Designing a nanobody against the acyl carrier protein MbtL

One aspartate on a helix of MbtL, an acyl carrier protein from Mycobacteriales, meets a lysine, an arginine and a tryptophan of our starting nanobody all at once. Around it lie more acidic residues and some small hydrophobic ones. Every structure and binding outcome here comes from a model, and none has been measured.

The target: MSTEVAEKLEKILRGELAVSANEITRDKLLIDDLGLDSVGFALGLVLIEEQFGVTLTEDQLLVCDSFGDLVDIVSAGQATASSEATSALAE

The starting nanobody: EVQLVESGGGLVQAGGSLRLSCVASGIGANTDWMAWYRQPPGNERDWVATIKGDKVAYADSVKGRFTVSRDNAKNTLYLQMNSLEPEDTATYYCWDTRQNIWGQGTLVTVSS

Numbering runs sequentially along each chain, without an antibody scheme, which makes that aspartate the target's D69. Every swap is in the binder, and each mutant is compared with the reference, the best design so far.

Problem: What does R98D, a charge reversal in CDR3, do?

Solution: Predicted affinity falls. R98 forms salt bridges with the target's D69 and D72, although it also lies near the target's like-charged R26. The mutant has no reliable pose, but an aspartate would presumably repel the acids that arginine attracts.

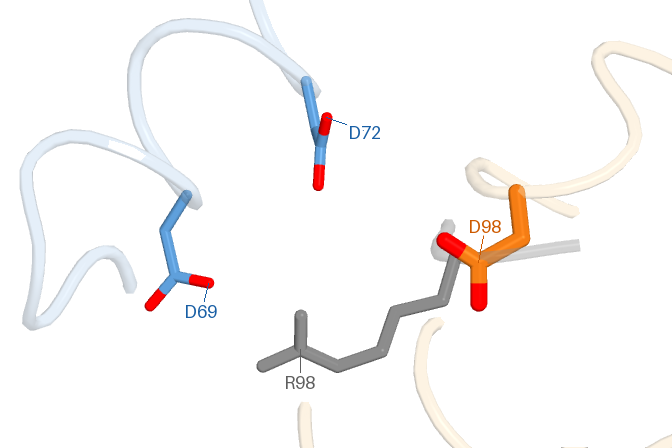
R98D beside the target's D69 and D72, with the old side chain gray, the new one orange and target residues blue. Throughout, dashed lines are the polar contacts of just the one model drawn; the discussion ignores those that don't recur across predictions.

Problem: How does W33K in CDR1 fare?

Solution: It is predicted to be neutral, and the reference stays. W33 rests against the target's V63, C64, D69, D72 and I73. The binder now sits differently, with K33 hydrogen bonding to the backbone of V63 and forming salt bridges with the target's D65 and D69. These polar contacts may make up for the lost packing.

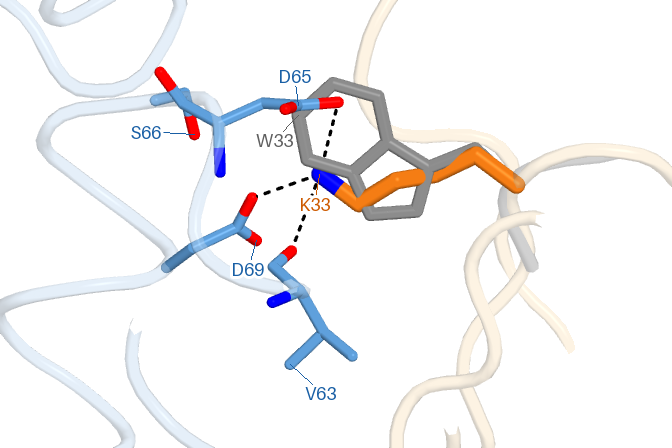
W33K near the target's V63, D65, S66 and D69, with the old binder laid onto the new pose.

Problem: What about W33N/T97L/R98K, across CDR1 and CDR3?

Solution: The modelled interaction gets much weaker, and no dependable pose emerges. Asparagine lacks the broad ring of W33, leucine enlarges a residue that only grazes the target's D72, and lysine keeps the charge of R98 without its forked tip. Their effects cannot be separated.

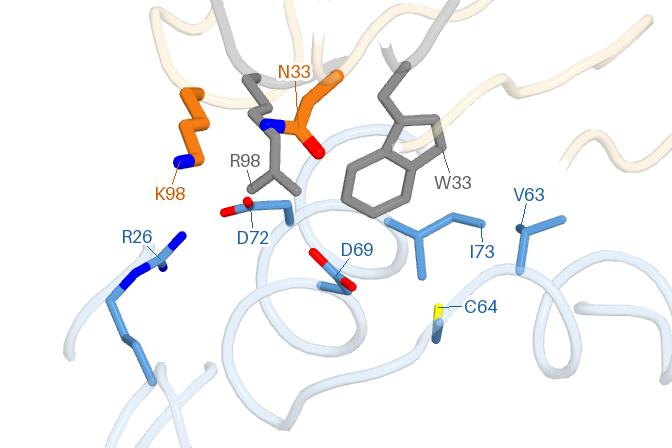
W33N and R98K with the target's R26, V63, C64, D69, D72 and I73.

Problem: Where does A57N/W95R/R98E lead?

Solution: Predicted affinity drops sharply. In the reference, A57 in CDR2 touches the target's D59, and W95 in CDR3 leans on the target's A76. The mutant cannot be placed with confidence. An acid facing the target's D69 and D72 is a plausible culprit, though the other swaps may contribute.

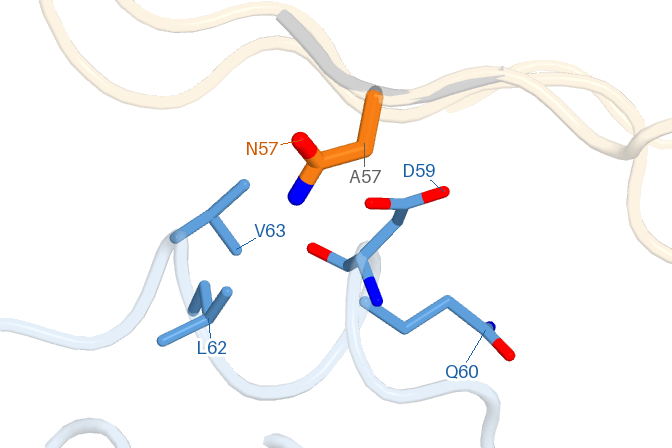
A57N near the target's D59, Q60, L62 and V63, with the mutant laid onto the earlier pose.

Problem: What happens with K52N in CDR2?

Solution: This mutant is expected to be a far weaker binder. K52 lies against the target's V63 and D69 and forms salt bridges with D65 and D69. Short, neutral asparagine offers neither that reach nor that charge, which probably explains why the pose becomes uncertain.

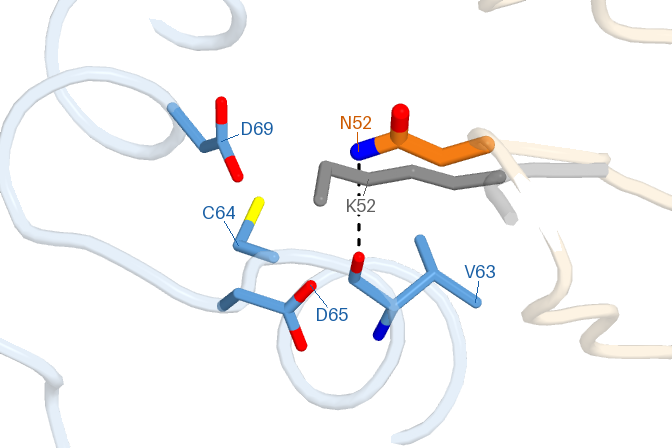
K52N with the target's V63, C64, D65 and D69.

Problem: And K55W, in the same loop?

Solution: It is predicted to be strongly deleterious. K55 hydrogen bonds to the backbone of the target's L62, lies along V63 and pairs with D65. The model finds no convincing arrangement for the mutant. Tryptophan offers plenty of surface, but apparently cannot stand in for a flexible chain with a charged end.

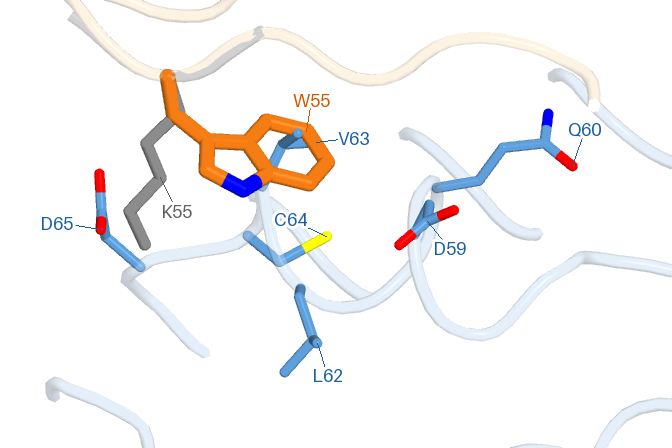
K55W near the target's L62, V63, C64 and D65, with the mutant laid onto the earlier pose.

Problem: What comes of K52L/A57D/Y58S, all in CDR2?

Solution: Predicted affinity is much lower, with no trustworthy pose. Leucine cannot keep the salt bridges of K52, aspartate brings negative charge toward the target's D59, and serine replaces a ring that scarcely reaches D59. The result fits a need for lysine at 52 without isolating it.

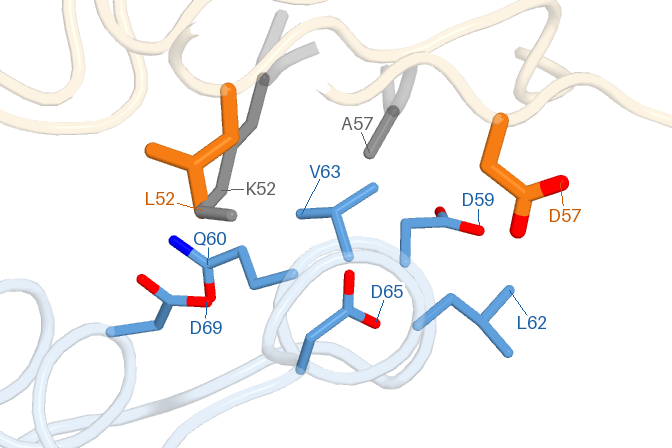
K52L and A57D near the target's D59, V63, D65 and D69.

Problem: What does A57L do alone?

Solution: The modelled interaction gets weaker. The methyl group of A57 already reaches the target's D59, so leucine may be too bulky for the space. With the mutant's pose unresolved, crowding remains an inference.

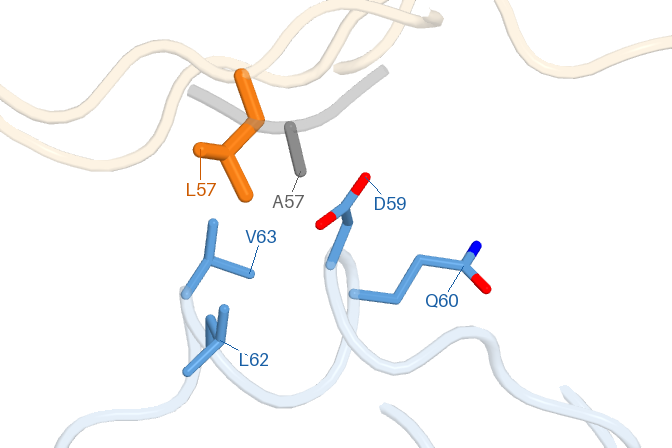
A57L with the target's D59, Q60, L62 and V63.

Problem: How does T50D/A57T/T97L compare?

Solution: Predicted affinity is lower, and the placement is unreliable. T50 in CDR2 sits against the target's V63, a hydrophobic neighbor that should suit aspartate poorly. The mutant also enlarges the residues facing the target's D59 and D72, so no single swap can be blamed.

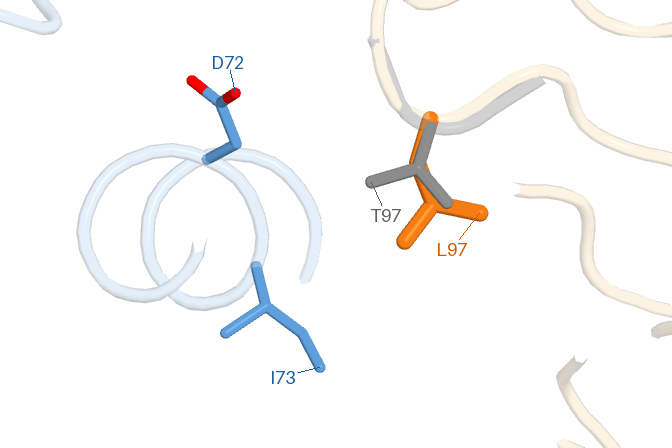
T97L near the target's D72 and I73, with the mutant laid onto the earlier pose.

Problem: What is the effect of T50G/A57I/Y58F?

Solution: A much weaker binder is expected, and the model settles on no pose. Glycine removes the side chain that meets the target's V63, isoleucine adds bulk beside the target's D59, and phenylalanine drops a peripheral hydroxyl. Lost packing and crowding could both matter.

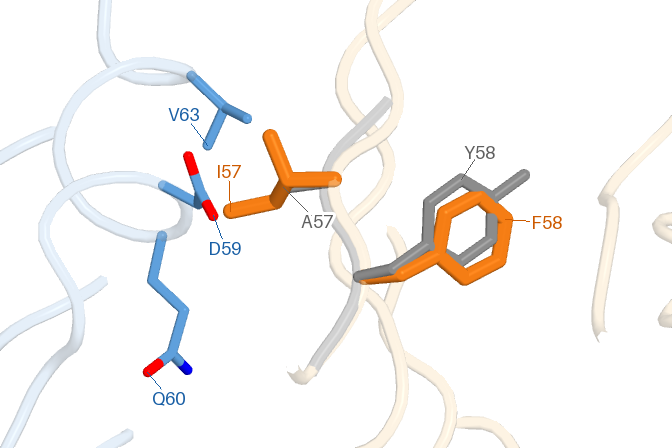
A57I and Y58F near the target's D59, Q60 and V63, with the mutant laid onto the earlier pose.

Problem: What does the model make of A57E/W95R/R98E?

Solution: Predicted affinity falls steeply. The glutamates replace residues facing the target's D59, D69 and D72, while arginine replaces the ring on the target's A76. Charge repulsion is a reasonable guess, but there is no firm pose to check it against.

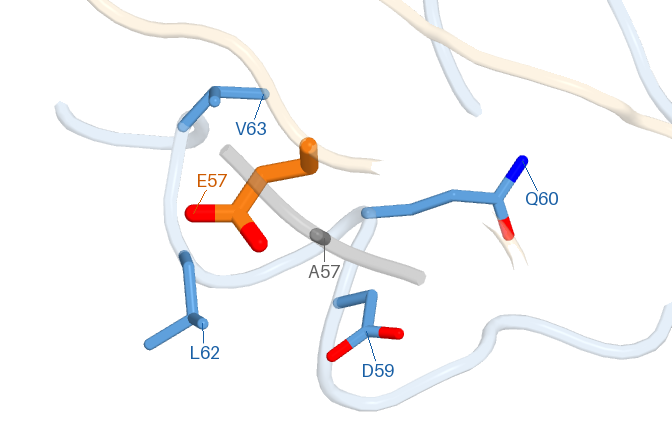
A57E with the target's D59, Q60, L62 and V63.

Problem: What about Y58E by itself?

Solution: Predicted affinity is about the same, so the swap is not kept. Tyrosine and glutamate both merely brush the target's D59. This position seems too far toward the rim for the new charge to matter much.

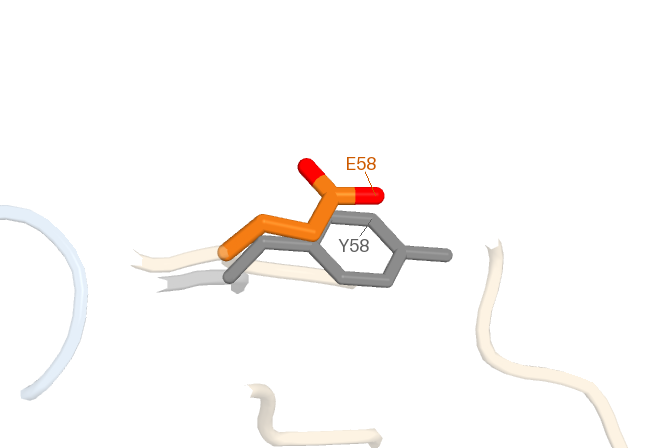
Y58E, with no target residue close enough to be drawn.

Problem: How does W33N/A57N/R98K turn out, with a swap in each CDR?

Solution: The combination is predicted to be highly deleterious, and its pose is in doubt. It removes the ring over the target's V63 and I73, enlarges the residue at the target's D59 and alters the partner of D69 and D72. Keeping a positive charge at 98 is not enough in this company.

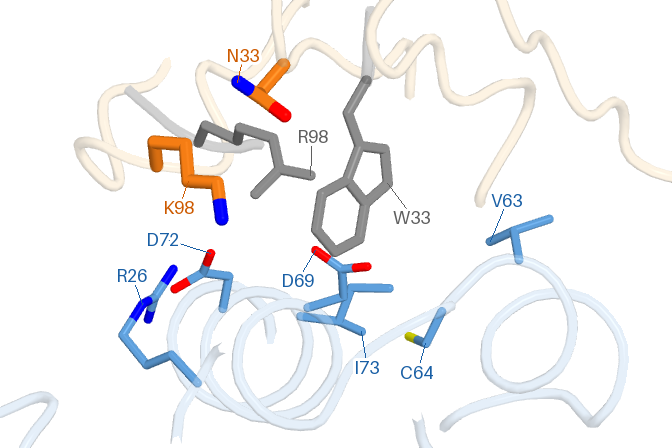
W33N and R98K among the target's R26, V63, C64, D69, D72 and I73.

Problem: What follows from K52Y/K55L/R98A?

Solution: The modelled interaction weakens greatly. These swaps remove the positive side chains that pair with the target's D65, D69 and D72. No credible pose remains, as might be expected when neutral residues face such an acidic patch.

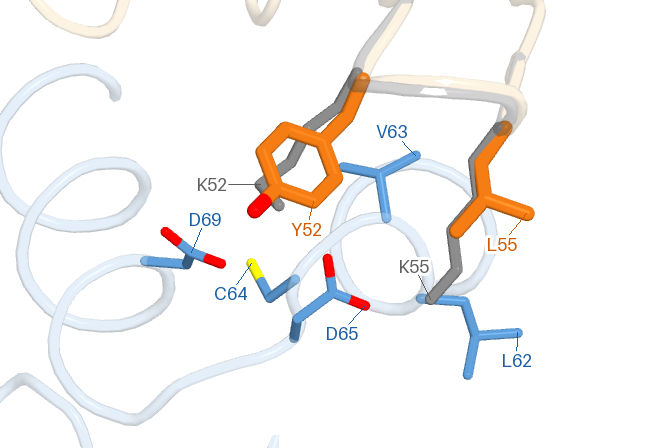
K52Y and K55L near the target's L62, V63, D65 and D69, with the mutant laid onto the earlier pose.

Problem: How does Y58R/T97R/R98H do?

Solution: Predicted affinity is far lower, again without a secure pose. Arginines arrive at positions that only skim the target's D59 and D72, while mostly neutral histidine replaces the arginine bridging D69 and D72. Where a charge sits may count for more than the total, though the added bulk could also hurt.

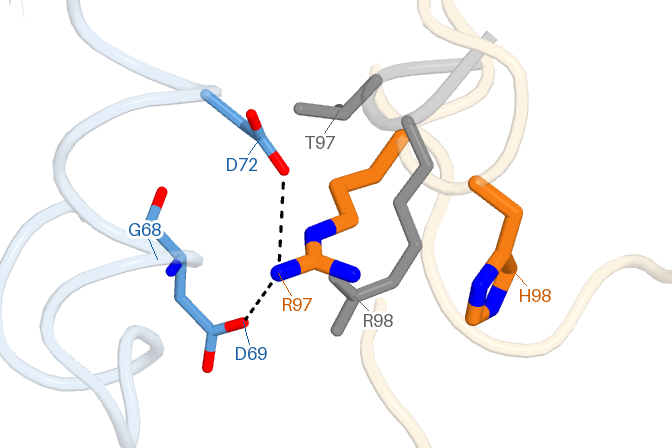
T97R and R98H with the target's G68, D69 and D72.

Problem: What does N100Q in CDR3 bring?

Solution: Predicted affinity rises, and this mutant becomes the reference. N100 makes no lasting contact, whereas Q100 hydrogen bonds to the target's S75 and rests on A76. The extra methylene seems to bring the amide within reach of the helix. The binder's W95 also gains packing against the target's T80.

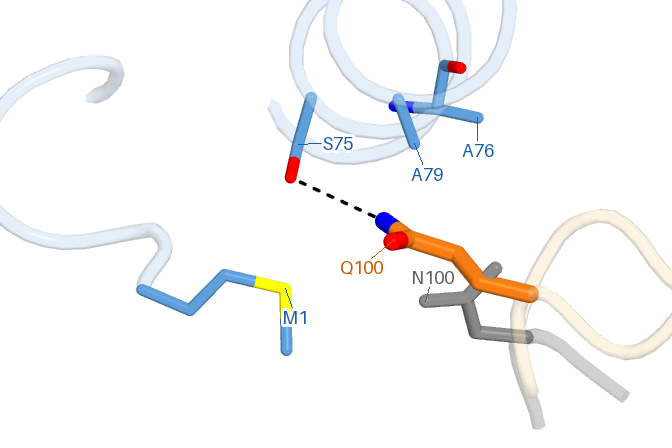
N100Q with the target's M1, S75, A76 and A79.

Problem: Starting from that reference, what does W33Y/R98Q/Q100E do?

Solution: It is expected to be a much weaker binder, and its position on the target is unclear. Tyrosine changes the ring facing the target's V63 and I73, glutamine gives up the salt bridges to D69 and D72, and glutamate loses the hydrogen bond donor beside S75. The shift toward negative charge is a likely factor, but no swap is isolated.

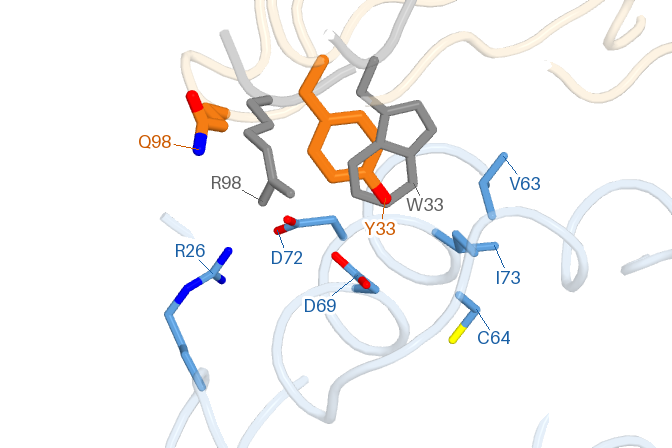
W33Y and R98Q with the target's R26, V63, C64, D69, D72 and I73.

Problem: What about D32E/W33F/T97I, in CDR1 and CDR3?

Solution: The modelled interaction gets much stronger, and all three swaps are kept. F33 still lies against the target's D69, D72 and I73, but lets go of V63 and C64. T97 only grazes the target's A76, while I97 packs against both D72 and A76. Position 32 makes no steady contact before or after. Elsewhere, the binder's A57 gains packing on the target's Q60, and R98 on D72. A smaller ring and a more hydrophobic residue at 97 may seat the binder more snugly, though the credit cannot be divided.

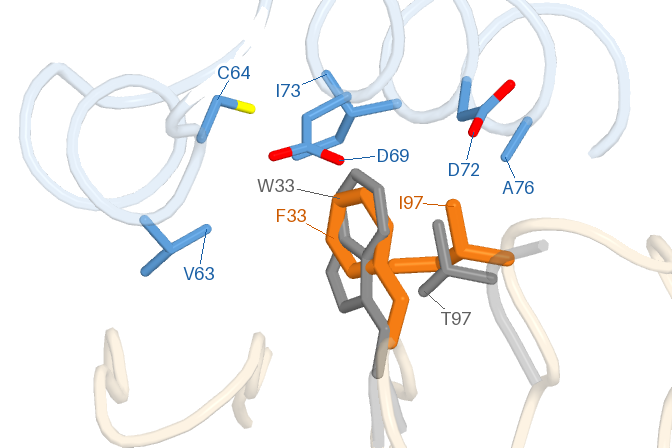
W33F and T97I with the target's V63, C64, D69, D72, I73 and A76.

The best design overall is D32E/W33F/T97I/N100Q. It has a confidently modelled interface and far higher predicted affinity than the start.

Its sequence: EVQLVESGGGLVQAGGSLRLSCVASGIGANTEFMAWYRQPPGNERDWVATIKGDKVAYADSVKGRFTVSRDNAKNTLYLQMNSLEPEDTATYYCWDIRQQIWGQGTLVTVSS

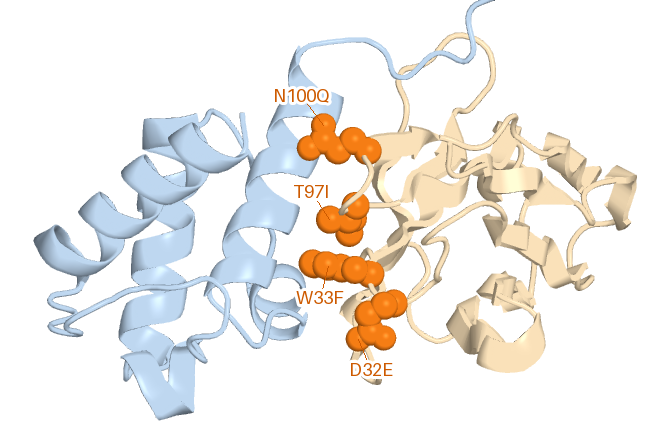
The final complex, with the target pale blue, the binder pale orange and side chains that differ from the start as orange spheres.

What does MbtL want from a binder? Above all, the predictions favor well-placed positive charges: lysines at binder positions 52 and 55 around the target's V63, D65 and D69, and arginine at 98 against D69 and D72. Every mutant that alters one of these has lower predicted affinity.

Along the target's helix from D72 to T80, they favor hydrophobic packing and a long amide. The best design has F33 on I73, I97 and W95 on A76, and Q100 hydrogen bonded to S75, with only the glutamine's benefit shown in isolation. The binder's framework adds W47 on the target's Q60, K63 paired with D59, and W102 on T80.

The predictions argue against an acid at 98, neutral replacements for the CDR2 lysines, and bulk at 57, where alanine fares best. Position 58 tolerates glutamate, and position 33 accepts lysine in a different pose, but neither raises predicted affinity.